# A nanobody interface on a DUF4440 domain

## The target surface

The surface that the nanobody covers on this DUF4440 domain-containing protein from Actinomycetes is assembled from several strands, a helical stretch and the surrounding loops. Aromatic and aliphatic side chains make up much of it, while glycines and acidic residues are common in the loops.

Target sequence: MTFTPSDEDITSVLDWFARWDALCAERDLEALADMAMFPVNAVTDGSAESWDRERFLRDFGAALGDGGLELRSTRSPLFLSADLVFVVTDAEFGSGAEAGSMRYGDLLVRKDGRWLYQTMAQGGW

Starting nanobody (VHH): QVQLVESGGGLVQAGGTLKLSCAASGSTLRFFNMAWYRQAPGKQRELVASINNDGTTYYADSVKGRFTISKDNAENTLYLRMNSLKPEDTAVYYCKAIGFKPFTLNEYWGQGTQVTVSS

Predicted starting complex, target first:
């Protein structure tokens, strides 16, 4: 059975990312953790780890403290079912001579009407 | 921890050639956007060349046709081959990588390697 998302389903995912991005800019770690389903999976080339809330607050907090780059992101939701969506992000950063791009993925799970971050899939780390 | 270590700098006469290396550890370079920057005494650090993870390259006008950036994912190393060197190429050259730690985008810098071009 193939699920076909409505415009409202798609918008709910895009709105979730808008909120996530804003909270990252504010460095509101507790609010970000409230948007996740623990354990969160961190998957990269050849490895996978599961993070509890304590590790997320510590390690994600430390990463945000490095003064991350400003991104211009395009999100492409790919619904696997009504409550399970894999989102591909194509991001651009910088301008002119320093312009660059990257691609990564995220798995979100909808529980009790709320999308929750469950897996990040990102190469090179 | 991602670490970048530059090597290959030195003293060379004008018109000469050098090849800089930037060895990475702590992560594969496959998905990193990489760049070479340089900083001459009393000047701001400037982008020299970059290579994105899709292979797209950029070169500053001052080095086009003379410098070549390349990345060897098997050796986990970024290169800059510098031909037809000029005294104005004298600078500390820095390797830069842009890549992810979990949940965020970070940039990483090497310690630099000195290139001195005598006239």
């Amino acid at each position: 059975m193939t699920f076909t998302p409505s415009d409202e389903d798609i918008t709910s995912v895009l709105d979730w990312f808008a909120r996530w991005d804003a909270l990252c800019a504010e460095r509101d770690l507790e609010a970000l953790a409230d948007m996740a389903m623990f354990p969160v999976n961190a998957v990269t080339d050849g490895s996978a780890e599961s993070w509890d809330r304590e590790r997320f607050l510590r390690d994600f907090g430390a990463a945000l403290g490095d003064g991350g780059l400003e991104l211009r992101s395009t999100r492409s939701p790919l619904f696997l079912s009504a409550d399970l969506v894999f989102v591909v992000t194509d991001a651009e950063f910088g301008s002119g001579a320093e312009a660059g791009s990257m691609r990564y993925g995220d798995l979100l799970v909808r529980k009790d009407g709320r999308w929750l971050y469950q897996t990040m899939a990102q190469g090179g780390w | 921890q991602v670490q970048l270590v530059e090597s290959g700098g030195g003293l060379v006469q004008a018109g000469g050639t050098l090849k800089l290396s930037c060895a990475a550890s702590g992560s594969t370079l496959r998905f990193f956007n990489m760049a070479w920057y340089r900083q001459a005494p009393g000047k701001q650090r400037e982008l020299v060349a970059s290579i994105n993870n899709d292979g797209t390259t950029y070169y500053a006008d001052s080095v086009k046709g003379r410098f070549t950036i390349s990345k060897d994912n098997a050796e986990n190393t970024l290169y800059l081959r510098m031909n037809s060197l000029k005294p104005e190429d004298t600078a500390v050259y820095y390797c830069k990588a842009i890549g992810f730690k979990p949940f965020t985008l970070n940039e990483y810098w090497g310690q630099g390697t000195q290139v001195t071009v005598s006239s």

Numbering is sequential along each chain and follows no antibody scheme. At the start, the binder's CDR3 supplies most of the hydrophobic contact, CDR1 lies near target Gly124, and CDR2 and the framework meet the loop bearing target Ala97 and Glu98. Each round makes one or more substitutions in the best design so far, called the template. All structures and outcomes are computed predictions of the interface, and none is supported by experiment.

## CDR3 and the neighbouring CDR1

Round 1 puts alanine in place of Leu105 in CDR3, and the prediction amounts to a neutral change. The leucine rests against target Leu69, Leu71, Phe93 and Met102. Alanine reaches only Leu69 and Phe93, but its backbone hydrogen-bonds to that of Leu69, and binder Phe103 gains contact with target Trp20. These additions may offset the lost bulk. The template keeps leucine.

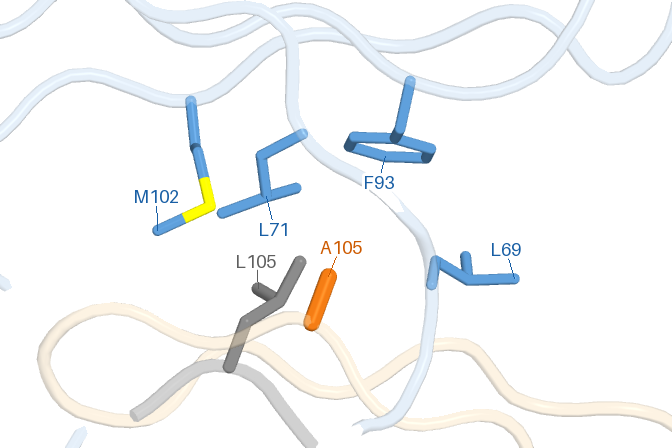
Alanine (new, orange) in place of Leu105 (old, gray), with target Leu69, Leu71, Phe93 and Met102 in blue. These views use one predicted model apiece and draw its polar contacts as dashes; some don't hold up in repeat predictions, and the text doesn't count them.

Round 2 combines arginine in place of Phe31 in CDR1 with isoleucine in place of Phe100 in CDR3. For predicted binding, the pair is detrimental. In the template, Phe31 touches target Asp45, Gly123 and Gly124, and Phe100 touches target Met102 and Gln122. The variant cannot be placed reliably on the target, and neither substitution can be blamed separately.

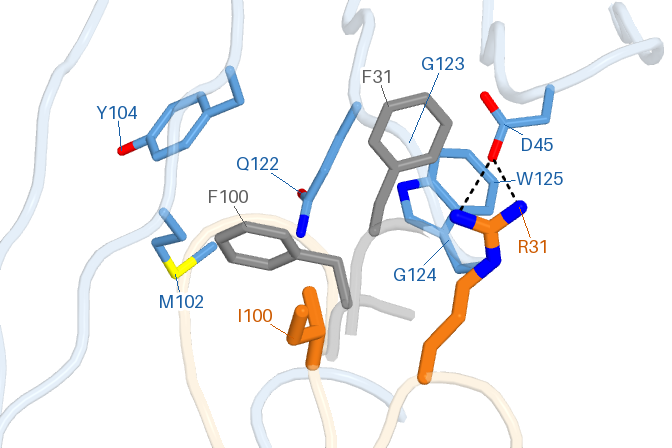
Arginine in place of Phe31 and isoleucine in place of Phe100, near target Asp45, Met102, Gln122 and Gly124.

In round 3, with serine in place of Thr104 in CDR3, binding is expected to stay level with the template. Threonine lies against Ala63 and Leu64 of the target helix, whereas serine only grazes target Ala63 and Gln122. The threonine methyl group may contribute little, or a new contact between binder Lys96 and target Glu98 may compensate. Threonine stays.

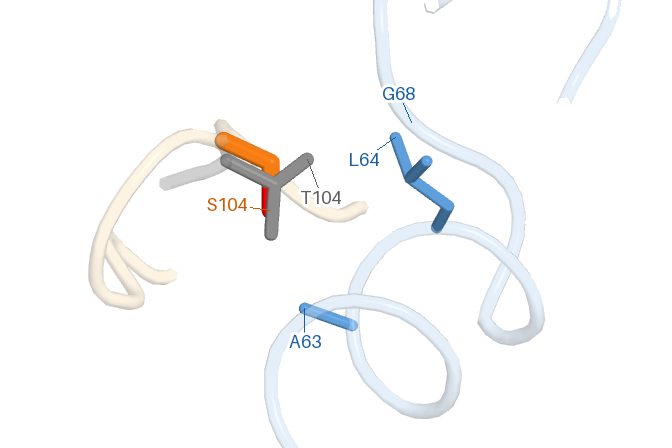
Serine in place of Thr104, beside target Ala63, Leu64 and Gly68.

Round 4 compares leucine in place of Phe31 with the template, and the two are predicted to bind about equally. Leucine retains target Gly123 and Gly124 but leaves target Asp45, which forms a salt bridge with binder Arg30. Binder Lys96 again meets target Glu98. The aromatic ring appears dispensable, although the substitution is not adopted.

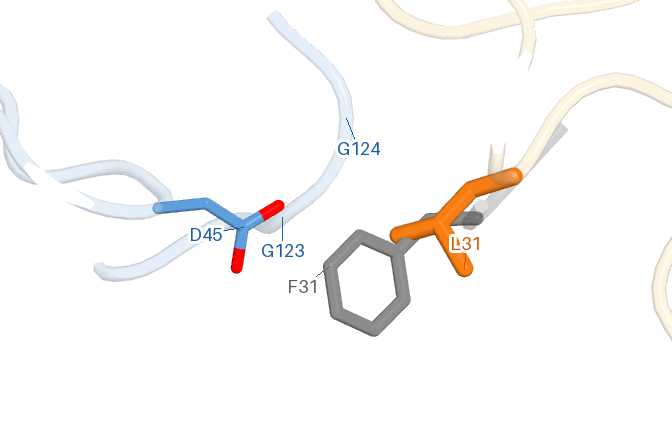
Leucine in place of Phe31, with target Asp45, Gly123 and Gly124.

Round 5, lysine in place of Leu105, is a predicted setback. No dependable pose emerges, so the lysine's contacts are unknown. The leucine sits among target Leu69, Leu71, Phe93 and Met102, a nonpolar patch that plausibly tolerates a small alanine better than a charged group that must shed water to enter.

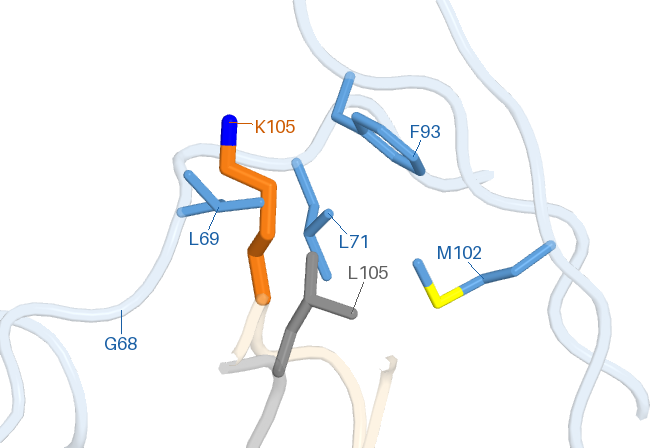
Lysine in place of Leu105, with the variant laid onto the template's pose near target Leu69, Leu71, Phe93 and Met102.

Round 6 introduces tyrosine in place of Ile98 in CDR3, which is detrimental to modelled binding. Isoleucine contacts target Leu69, while the variant's position on the target is uncertain. The large ring may not fit the available space.

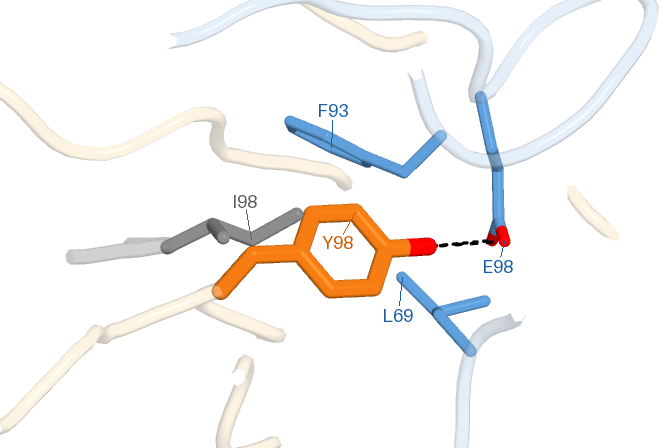
Tyrosine in place of Ile98, with target Leu69, Phe93 and Glu98.

## Around target Phe93 and the C-terminal loop

Once round 7 sets leucine in place of Ser27 in CDR1, binding is expected to remain about level. The serine hydrogen-bonds to the backbone of target Gly124, and leucine finds no lasting partner. That bond is probably worth little, as is common where water can replace a polar partner. The template is unchanged.

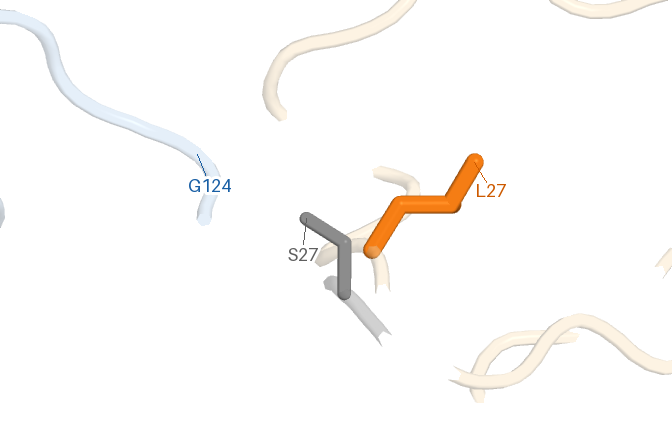
Leucine in place of Ser27 near target Gly124, with the old binder laid onto the new pose.

Round 8 tests tyrosine in place of Asn33 in CDR1, and variant and template are predicted to bind much the same. Asparagine only brushes target Phe93 and Gly100, while tyrosine settles against Phe93 and Glu98. Binder Leu29 reaches target Trp125, and binder Arg30 gains a salt bridge to target Asp45 and a backbone hydrogen bond to Gly124. Binder Phe31 loses those last two partners, so gains and losses may cancel. Tyrosine is not carried forward.

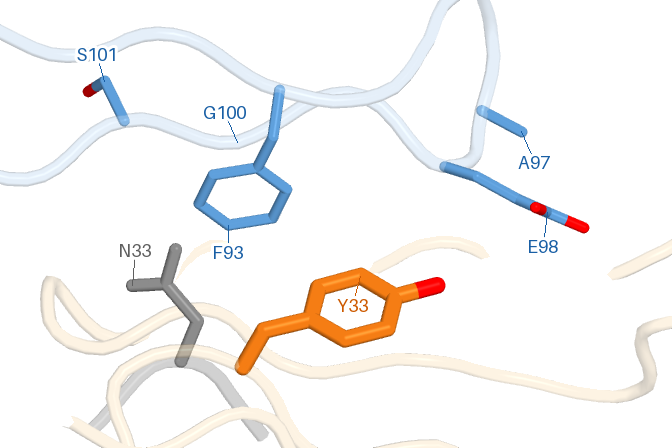
Tyrosine in place of Asn33, facing target Phe93, Glu98 and Gly100.

Round 9 pairs leucine in place of Asn33 with tryptophan in place of Phe100, and the computed result is a large improvement. Leucine engages target Phe93 and Glu98. Tryptophan keeps target Met102 and Gln122, extends to target Tyr104 and Trp125, and hydrogen-bonds to the backbone of Gly123. Its indole offers a broader face than phenylalanine and an NH donor, which suits a site mixing aromatic side chains with accessible backbone.

Elsewhere, binder Phe32 gains target Phe93 and Met102, binder Arg30 bridges to target Asp45, and binder Phe31 withdraws from Asp45 and Gly124. The credit cannot be divided between the substitutions, and both enter the template.

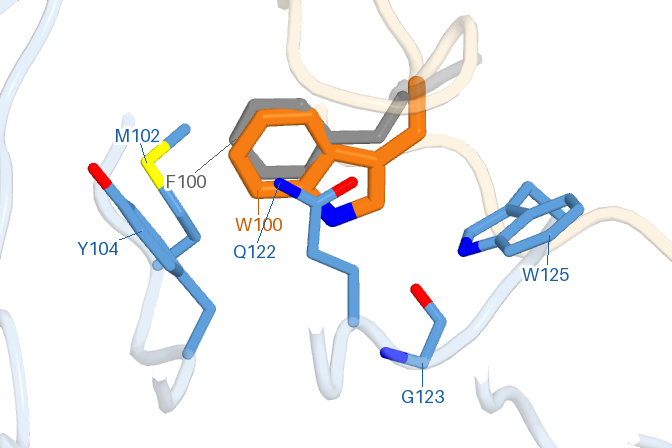
Tryptophan in place of Phe100, among target Met102, Tyr104, Gln122, Gly123 and Trp125.

In round 10, isoleucine in place of Leu33 is detrimental to predicted binding. It retains target Phe93 but loses Glu98, which binder Lys96 now touches. Binder Phe32 leaves target Phe93 and Met102, and binder Trp100 loses its hydrogen bond to target Gly123. As the two side chains are isomers, shape is the likely cause: branching next to the backbone may shift neighbouring residues.

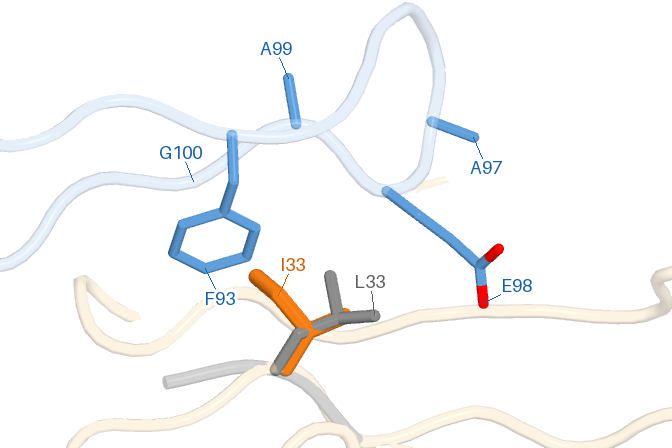
Isoleucine in place of Leu33, beside target Phe93 and Ala97 through Gly100.

## The target helix and strands beneath CDR3

With isoleucine in place of Thr104 in round 11, binding is expected to increase relative to the template. Both residues contact target Phe60, Ala63 and Leu64, so the partners alone do not explain the gain. Exchanging a hydroxyl for a larger nonpolar group probably matches this hydrophobic helix face better. Isoleucine joins the template.

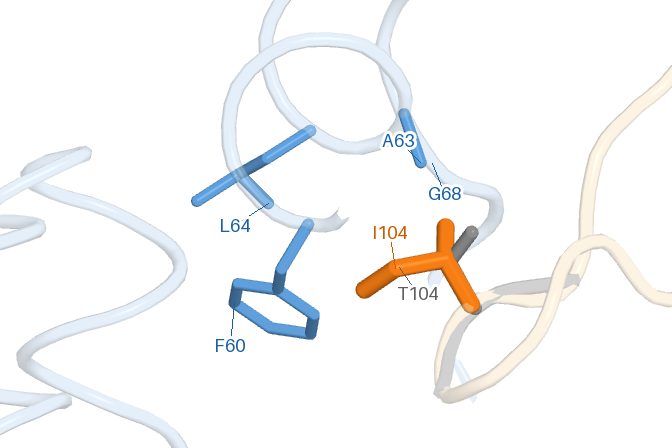
Isoleucine in place of Thr104, against target Phe60, Ala63 and Leu64.

Round 12 puts asparagine in place of Trp100, and against the template the variant is predicted to bind far more weakly. It has no trustworthy pose. A short polar amide can donate a hydrogen bond, but it presumably cannot span target Met102, Tyr104, Gln122 and Trp125 as the indole does.

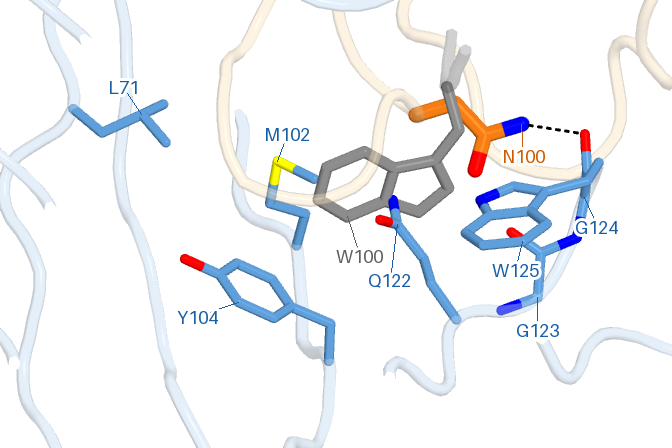
Asparagine in place of Trp100, with target Met102, Tyr104, Gln122, Gly123 and Trp125.

Round 13, valine in place of Ile98, is a large computed setback. Isoleucine now touches both Leu69 and Phe93 of the target, and valine, one carbon shorter, reaches only Phe93. Binder Arg30 gives up target Asp45 and Gly124 to binder Phe31, and binder Phe32 loses target Phe93, although binder Leu105 gains target Leu71. A small packing defect may thus spread into CDR1.

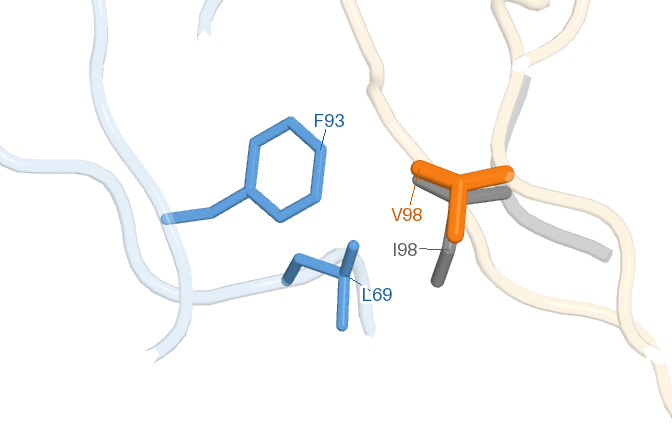
Valine in place of Ile98, with target Leu69 and Phe93.

For modelled binding, methionine in place of Ile104 in round 14 is detrimental. Methionine meets the same target residues, Phe60, Ala63 and Leu64, but binder Leu47 loses target Glu98 and binder Phe103 loses target Val40. Hydrophobicity alone seems insufficient, perhaps because a long, flexible chain costs more to immobilize than a compact one.

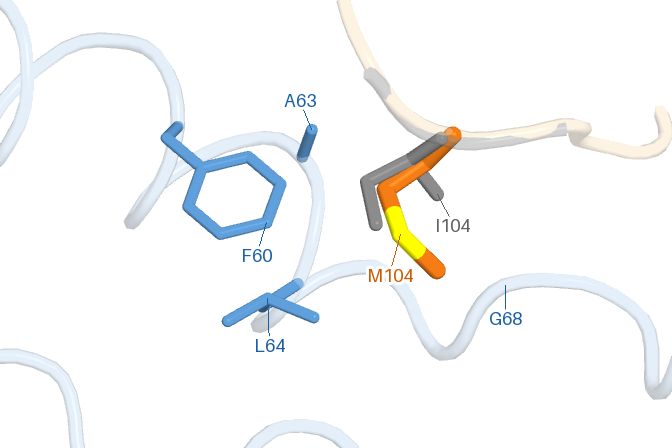
Methionine in place of Ile104, beside target Phe60, Ala63 and Leu64.

## Contacts with the target loops

Once round 15 sets isoleucine in place of Leu29 in CDR1, binding is expected to decrease. Leucine leans on target Trp125, whereas isoleucine makes no consistent contact. Binder Arg30 loses its salt bridge to target Asp45 and its contact with Gly124, and binder Phe32 leaves target Phe93. The altered branching may disturb the way CDR1 is seated.

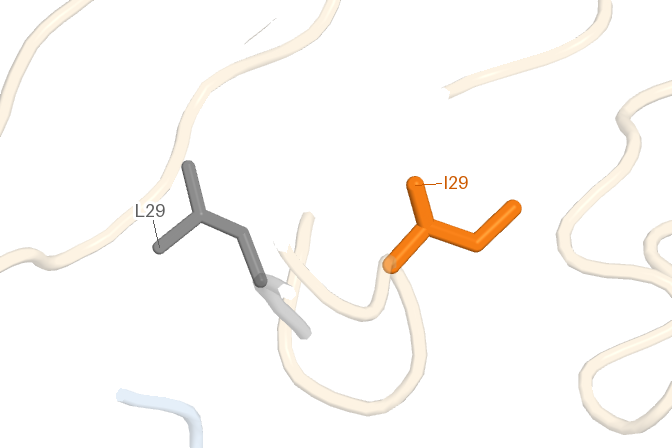
Isoleucine in place of Leu29, with the old binder laid onto the new pose and no target residue close enough to draw.

Round 16 compares serine in place of Asn106 in CDR3 with the template, and the variant is predicted to bind more tightly. Asparagine skims target Ala63 and Asp66 through Leu69. Serine makes only faint contact with Leu69, while its neighbour, binder Leu105, gains target Leu71. The smaller side chain may let CDR3 settle more closely into the hydrophobic patch. Serine is carried forward.

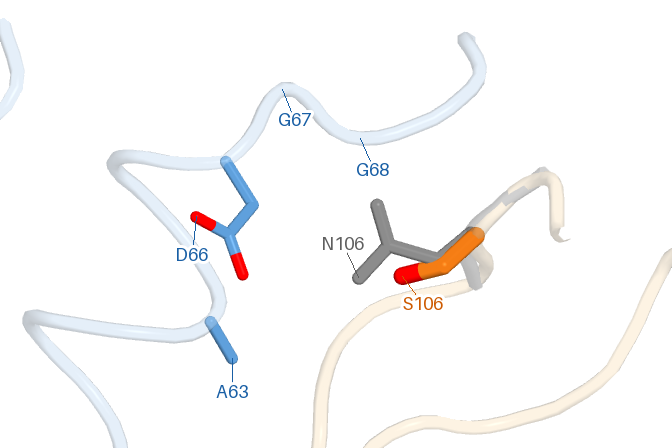
Serine in place of Asn106, near target Ala63, Asp66, Gly67 and Gly68.

Round 17 puts valine in place of Ile98 on this updated template, and the prediction is a setback. Valine now retains both target Leu69 and Phe93, so the contacts do not account for the loss. The penalty is milder than in round 13 and may reflect looser packing against the same partners.

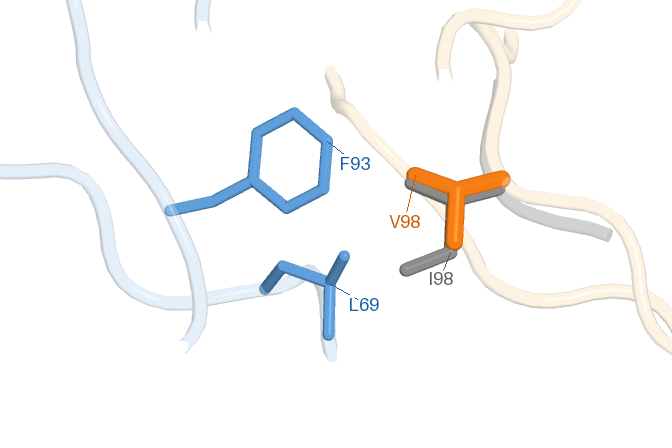
Valine in place of Ile98, beside target Leu69 and Phe93.

## The interface as a whole

The best design carries leucine in place of Asn33, tryptophan in place of Phe100, isoleucine in place of Thr104 and serine in place of Asn106. It is predicted to bind far better than the starting nanobody, although confidence in its modelled interface is only moderate.

Final sequence: QVQLVESGGGLVQAGGTLKLSCAASGSTLRFFLMAWYRQAPGKQRELVASINNDGTTYYADSVKGRFTISKDNAENTLYLRMNSLKPEDTAVYYCKAIGWKPFILSEYWGQGTQVTVSS

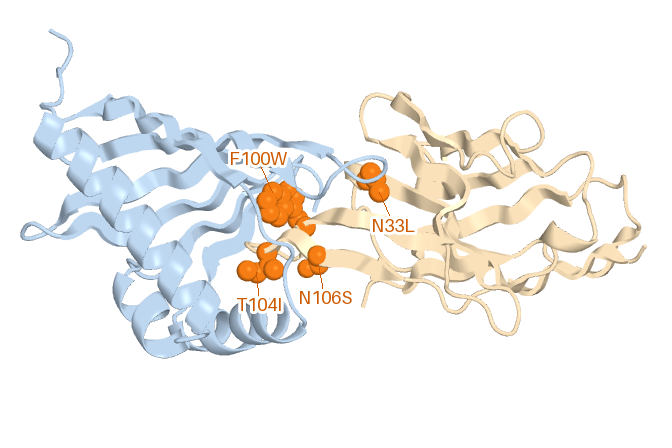
The whole final complex, with the target pale blue, the binder pale orange and side chains that differ from the start as orange spheres.

The predictions favor a closely fitted, largely hydrophobic CDR3. Binder position 98 prefers isoleucine against target Leu69 and Phe93, and position 104 prefers isoleucine against the helix. Tryptophan at binder position 100, reaching target Tyr104, Trp125 and the Gly123 backbone, is favored together with leucine at 33. Position 105 accepts leucine or, in the starting design, alanine, and the small serine suits 106. Binder Pro102 and Phe103 both cover target Trp51 and Met120, though neither is varied.

Around this core, binder Leu29 rests on target Trp125, and binder Arg30, Lys96 and Lys101 form salt bridges with target Asp45, Glu98 and Asp66, respectively, whose individual worth is untested. Binder positions 27 and 31 appear more forgiving. The predictions argue against lysine at 105, a small polar residue at 100, a shorter or much bulkier residue at 98, flexible methionine at 104, and the seemingly conservative exchange of leucine for isoleucine at 29 or 33.